User: A phenylalanine on one of the target's helices sits in a site crowded with aromatic residues. The protein is L-2,4-diaminobutyric acid acetyltransferase from an unclassified Moorena, possibly just one domain of it, and I have a 69-residue minibinder against it.

Target: MKADSIITYRHPRLEDGLEVYHLIKKCPPLDVNSQYYYYLICSDFKNTCVVAEYEQKIIGFISGYLKPENSKCLFIWQVAVAEKARGRKVATNMLKWLTKQPNFSDIQSLETTISPANKLSQNLFMGFAEENKANCQTNSFLDVYHFDTESHAPEILYKIFPLKLNKN

Starting binder: MPKFTAKSLTILLRHVEAAANGKNVGHFKSPEEAEKFLNKLIAVAKKNGDEKALKILKKAYKRLFGKDA

How do the two fit together?

Reply: All structures and binding changes here are computed, with none measured in the lab. That phenylalanine is the target's F45, and the binder surrounds it with L12 and H15 from helix 1, H27 from a loop and F37 from helix 2. The binder's N-terminal loop and first helix also meet the target's N33, Y37 and W77.

User: Does the F4Y/H27N design hold onto the target as well as the starting one?

Reply: No, it is predicted to hold on far less well. Originally, binder F4 rests against target Y37, while binder H27 touches target F45, T48 and Y65 and hydrogen-bonds to the L66 backbone. The mutant has no reliable modelled placement, so contacts cannot show which mutation is responsible.

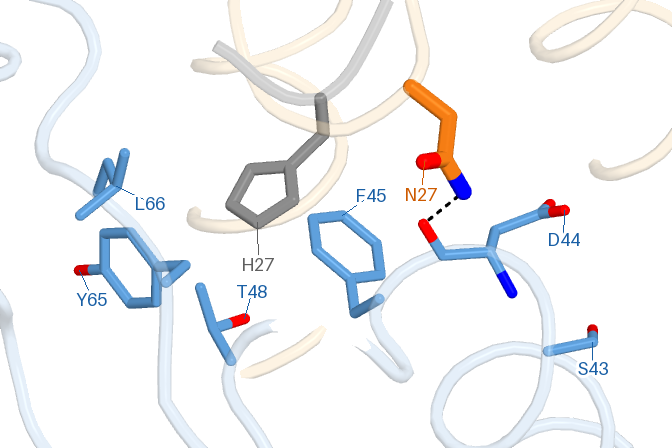
H27N near target F45, T48, Y65 and L66, with the old side chain gray, the new one orange and target residues blue. Each close-up shows one of several predicted models, with close polar atoms joined by dashes; a bond that most other predictions lack is treated as absent in the text.

User: Which better describes H27Y, a stronger binder than the best design so far or a weaker one?

Reply: A weaker one, by prediction. Tyrosine keeps target F45 and the L66 backbone bond but loses T48 and Y65. Binder F37 also leaves target D44 and F45, and binder K40 loses its salt bridge to D44. The larger ring may push helix 2 out of position.

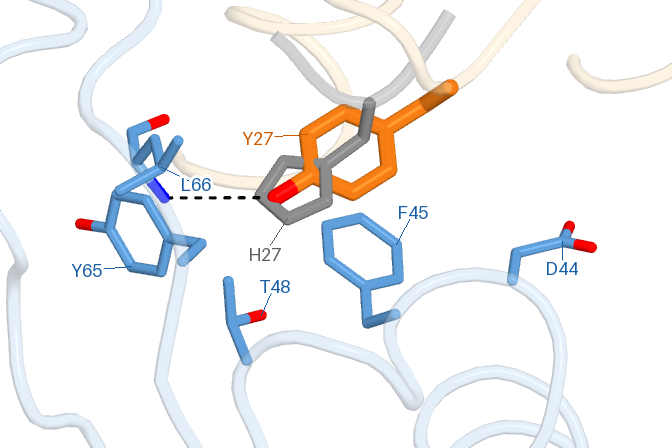
H27Y beside target D44, F45, T48, Y65 and L66.

User: Should I worry that L12I/V25I might wreck binding?

Reply: Binding is predicted to worsen. Binder L12 lies against target Y37 and F45, whereas isoleucine only grazes Y37 and L40. In the loop, binder residue 25 moves from target S71 to P68, and binder F37 loses target F45. Isoleucine's branch near the backbone may fit position 12 poorly, though neither mutation is isolated.

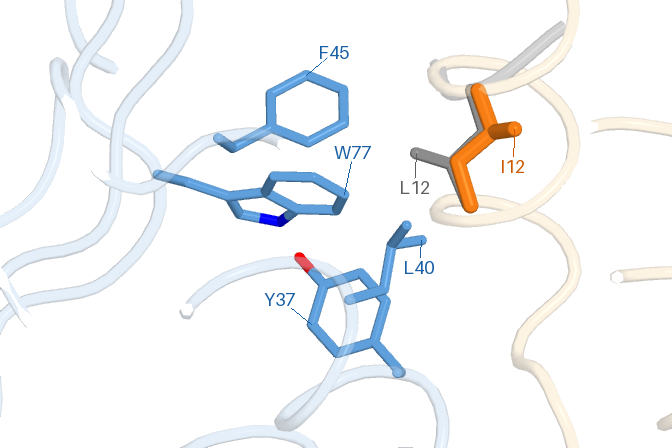
L12I among target Y37, L40, F45 and W77.

User: Is L12D/K40D deleterious to binding?

Reply: Yes, severely so in the prediction, which finds no convincing bound arrangement. One aspartate replaces the binder leucine that sits against target Y37 and F45, and the other replaces the lysine paired with target D44. Burying a charge and facing one acid with another could both contribute.

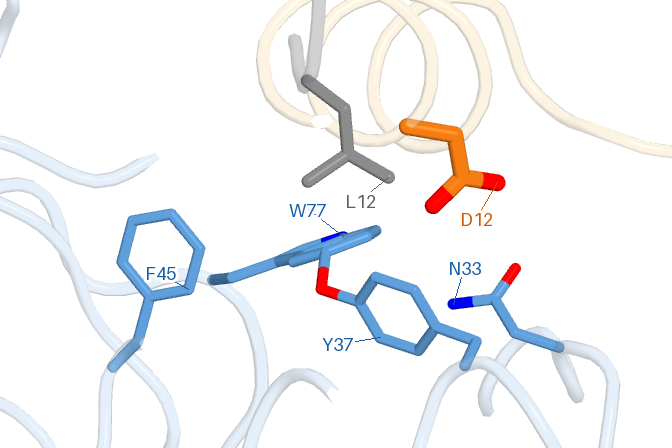
L12D near target N33, Y37, F45 and W77.

User: Does H15M/H27Y keep its hold on the target?

Reply: Its predicted hold is weaker. On binder helix 1, M15 keeps histidine's contacts with target F45, Y65 and P68. Binder Y27 hydrogen-bonds to target T48 but loses Y65, and binder F37 again leaves target D44 and F45. This resembles H27Y alone, so methionine apparently fails to rescue it.

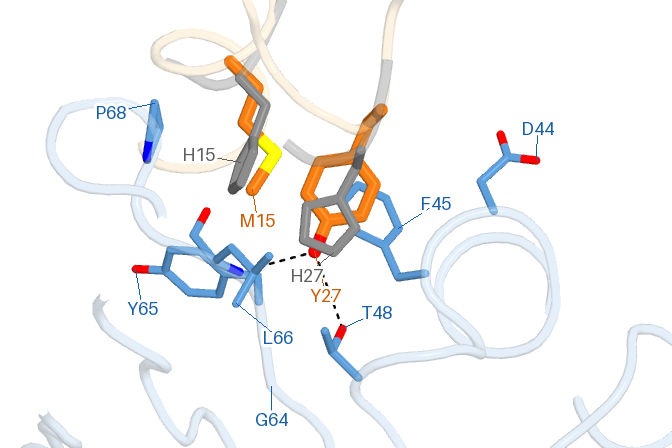
H15M and H27Y with target F45, T48, Y65, L66 and P68.

User: Is F4Y/V25A a stronger or a weaker binder than the best design so far?

Reply: Weaker, as modelled. Binder Y4 meets target Y37 just as phenylalanine does, while binder A25 trades target S71 for P68. Binder R14 even gains a hydrogen bond to target Y65, so the contacts don't readily explain the decline.

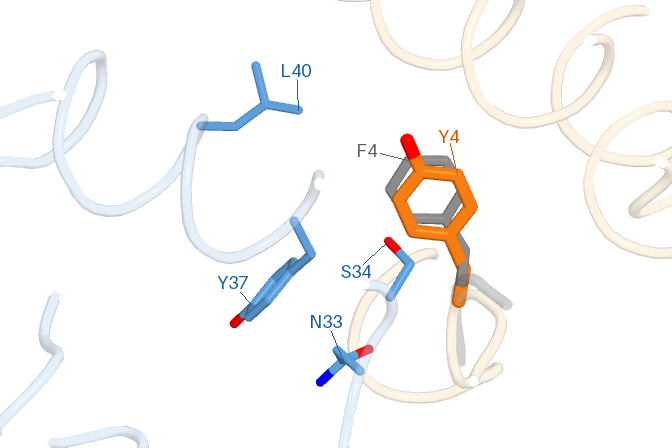
F4Y beside target N33, S34, Y37 and L40.

User: Is there reason to fear that A6K harms binding?

Reply: No, it seems to leave predicted binding alone. Early in binder helix 1, alanine sits against target F147 and D148. Lysine merely brushes F147 and forms no salt bridge with D148, which suggests that alanine's contacts contribute little.

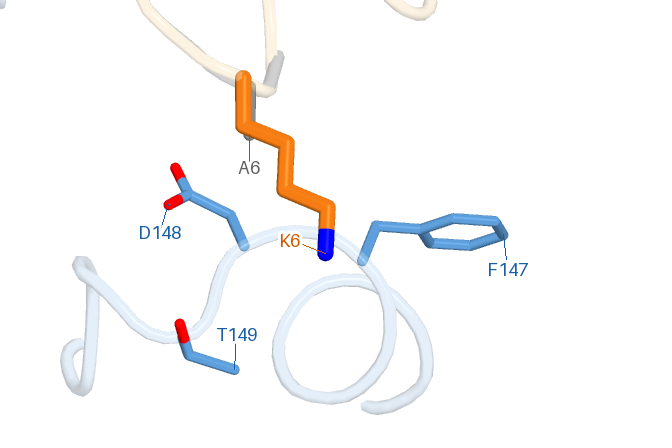
A6K near target F147, D148 and T149.

User: Is P2Y/F37Y detrimental?

Reply: Yes, the prediction is for weaker binding. Binder Y2 adds target Y21 and K25 to proline's contact with V32. However, the tyrosine at binder position 37 keeps only target L40, losing D44 and F45. Its hydroxyl may suit that spot poorly, although the two effects cannot be separated.

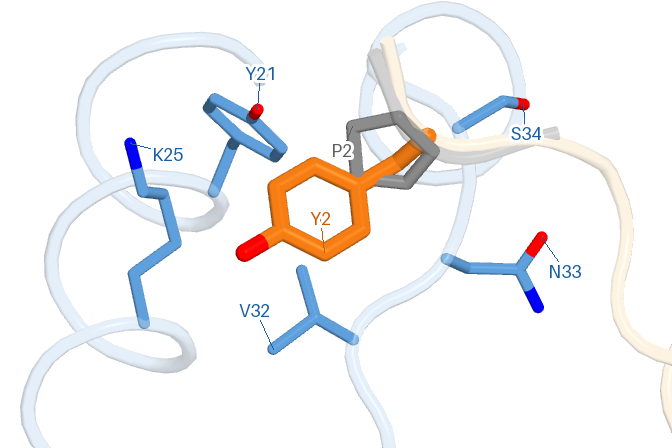
P2Y beside target Y21, K25 and V32.

User: Does H27Q hold on as well as the best design so far?

Reply: No, it is expected to hold on less well. Glutamine retains target F45 but loses T48, Y65 and the L66 backbone bond. Hydrogen-bonding ability alone seems insufficient here; histidine's compact ring probably positions its nitrogen while also filling the space.

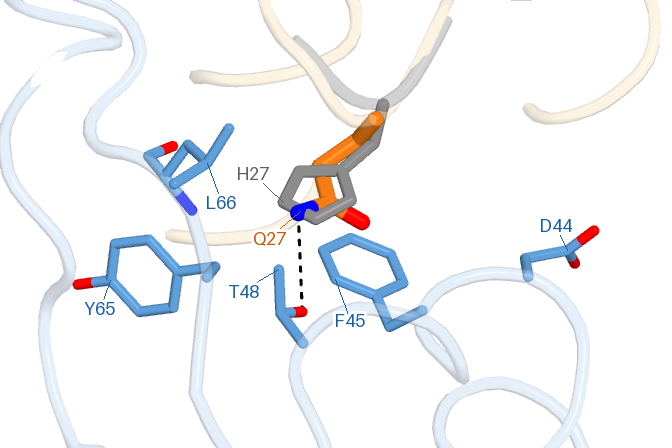
H27Q with target F45, T48, Y65 and L66.

User: Would you call S8A stronger or weaker?

Reply: Neither; its predicted binding is about the same. In binder helix 1, alanine gives up serine's hydrogen bond to target N33 but still fits against Y37 and W77, and binder A18 picks up target P68. That hydrogen bond appears dispensable.

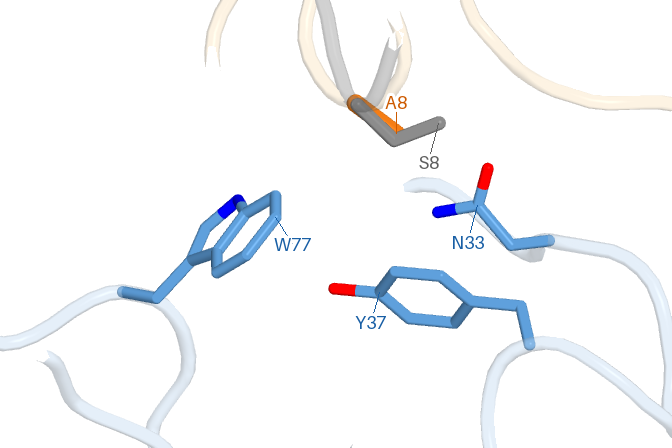
S8A among target N33, Y37 and W77.

User: I'm worried A6E/H15I might wreck binding. Should I be?

Reply: No, it is predicted to enhance binding, and it becomes the best design so far. Binder E6 has no stable contact where alanine met target F147 and D148. Binder I15 keeps target F45, Y65 and P68, while binder F28 gains target F45 and binder N48 hydrogen-bonds to target S34. A nonpolar isoleucine plausibly suits those rings better than histidine, but neither mutation appears alone.

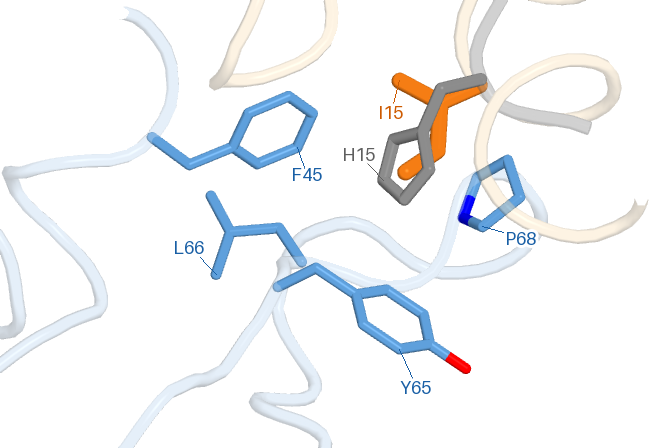
H15I against target F45, Y65, L66 and P68.

User: With A6E/H15I carried forward, is F4L/F37Y deleterious?

Reply: Yes, the predicted loss is large. Binder L4 still touches target Y37, but the tyrosine at binder position 37 loses target F45 while keeping L40 and D44. On helix 2, binder K47 loses its contact with target Y36, and binder N48 its bond to target S34. Both designs containing F37Y lose its F45 contact, which casts suspicion on that mutation without isolating it.

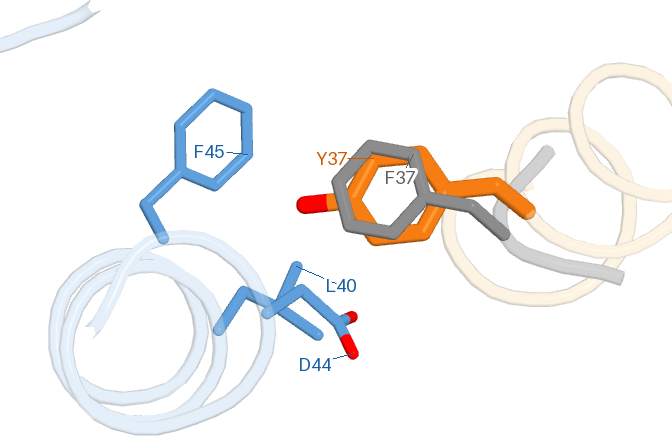
F37Y beside target L40, D44 and F45.

User: Does M1F/F4W grip the target just as well?

Reply: No, the modelled grip is weaker. At the binder's N-terminus, F1 settles on target Q35, which methionine only skims, and W4 adds target L40 to the Y37 contact. Binder T10 also gains target F147. The added contacts leave the decline unexplained.

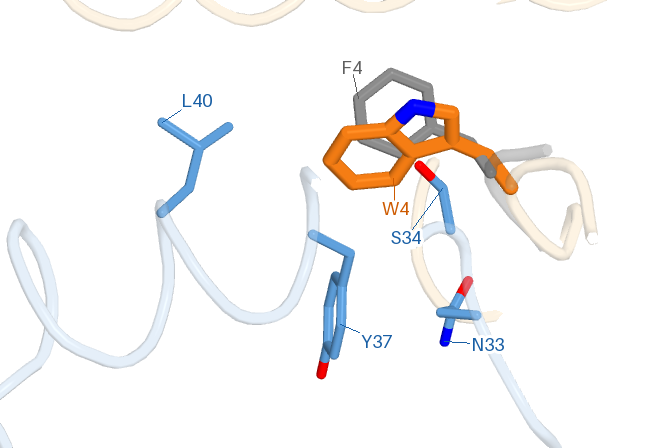
F4W near target N33, S34, Y37 and L40.

User: Which describes H27V, stronger or weaker than the best design so far?

Reply: Much weaker, by prediction. Valine touches target D44 and F45 but abandons T48, Y65 and L66, and its side chain cannot hydrogen-bond. Binder F28, K47 and N48 also lose target F45, Y36 and S34, respectively. Histidine thus seems to help seat both its own loop and helix 2.

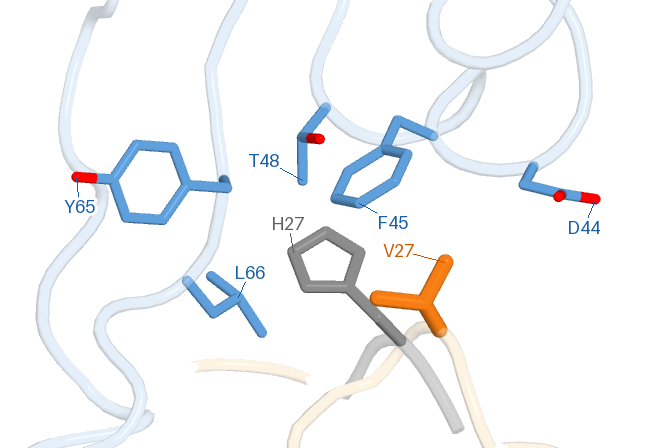
H27V with target D44, F45, T48, Y65 and L66.

User: Should I be concerned about P2E/K59E?

Reply: No, binding is predicted to improve, making this the best design so far. Binder P2 rests on target Y21 and V32; glutamate stays against Y21 and adds a hydrogen bond to it. Binder V25 also gains target P68. Position 59, in binder helix 3, has no lasting target contact with either side chain. The new bond is a plausible cause, though a contribution from the charge reversal at 59 cannot be excluded.

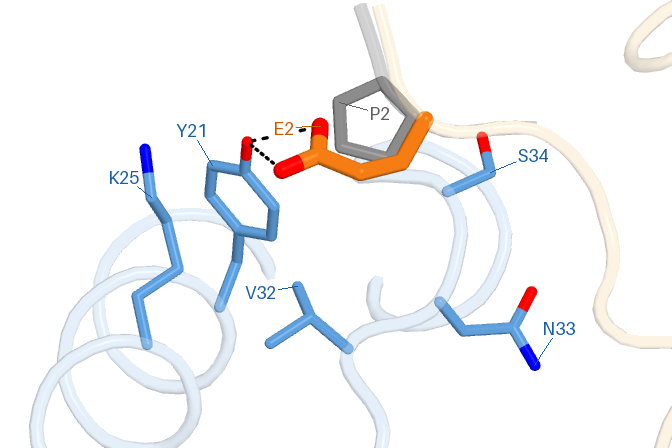
P2E beside target Y21, K25, V32 and S34.

User: Keeping P2E/K59E as well, is N48D harmful?

Reply: No, it is advantageous in the prediction and becomes the best design so far. Both asparagine and aspartate at this position in binder helix 2 hydrogen-bond to target S34. The contacts are unchanged, but a charged carboxylate may accept serine's hydrogen bond more strongly.

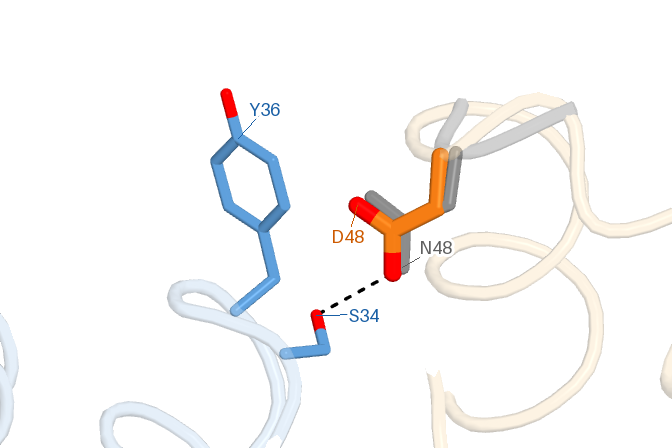
N48D near target S34 and Y36.

User: On that new background, does F4Y alone hold on as well as before?

Reply: Yes, about as well, as computed. Tyrosine preserves the contact with target Y37, although binder S8 loses target W77. This suggests that H27N and V25A account for the earlier losses in designs containing F4Y, with the caveat that the background differs.

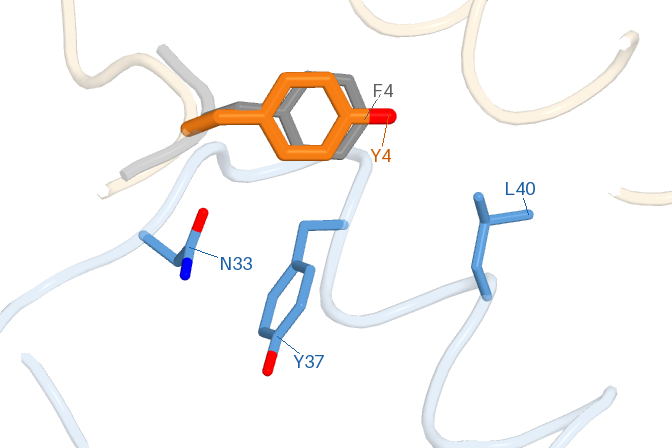
F4Y beside target N33, Y37 and L40.

User: Is N24G/K47I the stronger binder or the weaker?

Reply: Neither; the predictions are roughly equivalent, so it is not carried forward. In the binder loop, glycine drops asparagine's faint contact with target S71, and V25 loses target P68. Binder I47 leans on target Y36 as lysine does, suggesting that this contact relies on the carbon chain more than the charge.

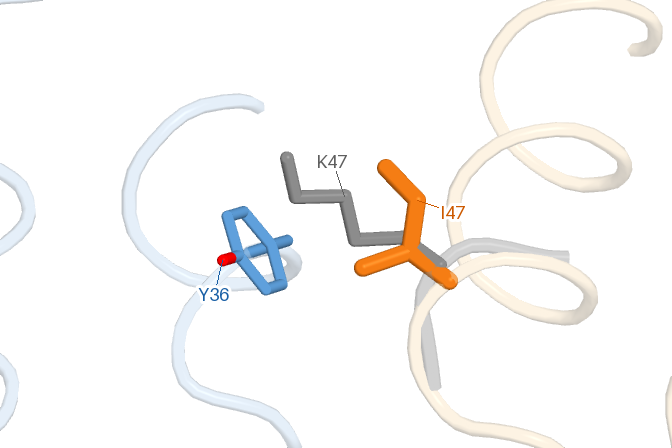
K47I next to target Y36.

User: Should I worry about K3E/I15T?

Reply: Yes, binding is predicted to worsen. Binder E3 keeps lysine's backbone-to-backbone hydrogen bond with target S34. Binder T15 retains target F45 but loses Y65 and P68, while binder V25 also loses P68 and binder E2 shifts from target V32 toward S34 and Q35. The smaller, more polar threonine is the likelier cause, though it is not isolated.

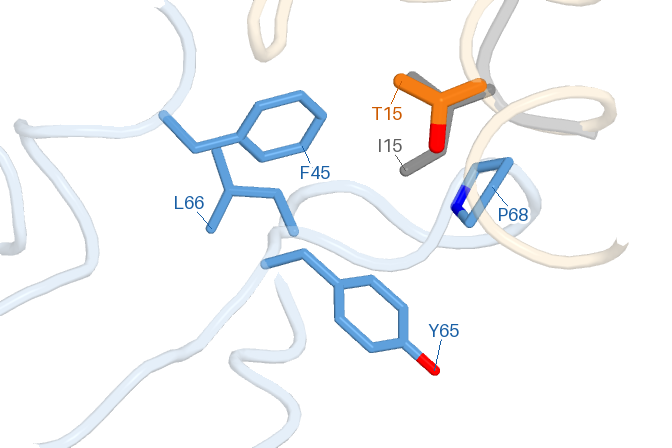
I15T with target F45, Y65, L66 and P68.

User: Which design is best overall?

Reply: The one carrying P2E/A6E/H15I/N48D/K59E. It is predicted to bind far better than the starting design, with a confidently modelled interface.

Final binder: MEKFTEKSLTILLRIVEAAANGKNVGHFKSPEEAEKFLNKLIAVAKKDGDEKALKILKEAYKRLFGKDA

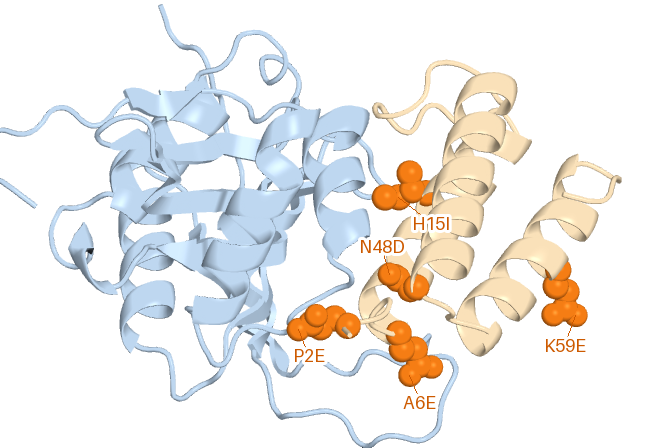
The whole final complex, with the target pale blue, the binder pale orange and side chains that differ from the start as orange spheres.

User: So what does this target want from a binder?

Reply: The predictions favor close, mostly nonpolar packing around target F45, Y65 and P68. Binder position 27 prefers histidine, which fits there while hydrogen-bonding to the target's L66 backbone; tyrosine, glutamine and valine each do worse. With less certainty, because the evidence comes from paired mutations, the binder does best with leucine at 12, isoleucine at 15 and phenylalanine at 37.

Toward the edges, the favored design uses acidic hydrogen-bond acceptors: binder D48 for target S34 and, less firmly established, binder E2 for target Y21. It also retains salt bridges from binder K7 to target E155 and from binder K40 to target D44. Phenylalanine or tyrosine at binder position 4 suits target Y37, and binder positions 6, 8 and 47 tolerate some change. Binder E6 ends up against target F147 and D148, close to the latter's like charge, so its own benefit is uncertain.

The predictions argue against replacing binder H27, introducing polar groups at binder positions 12, 15 or 37, and adding bulky rings at the N-terminus simply to gain contacts.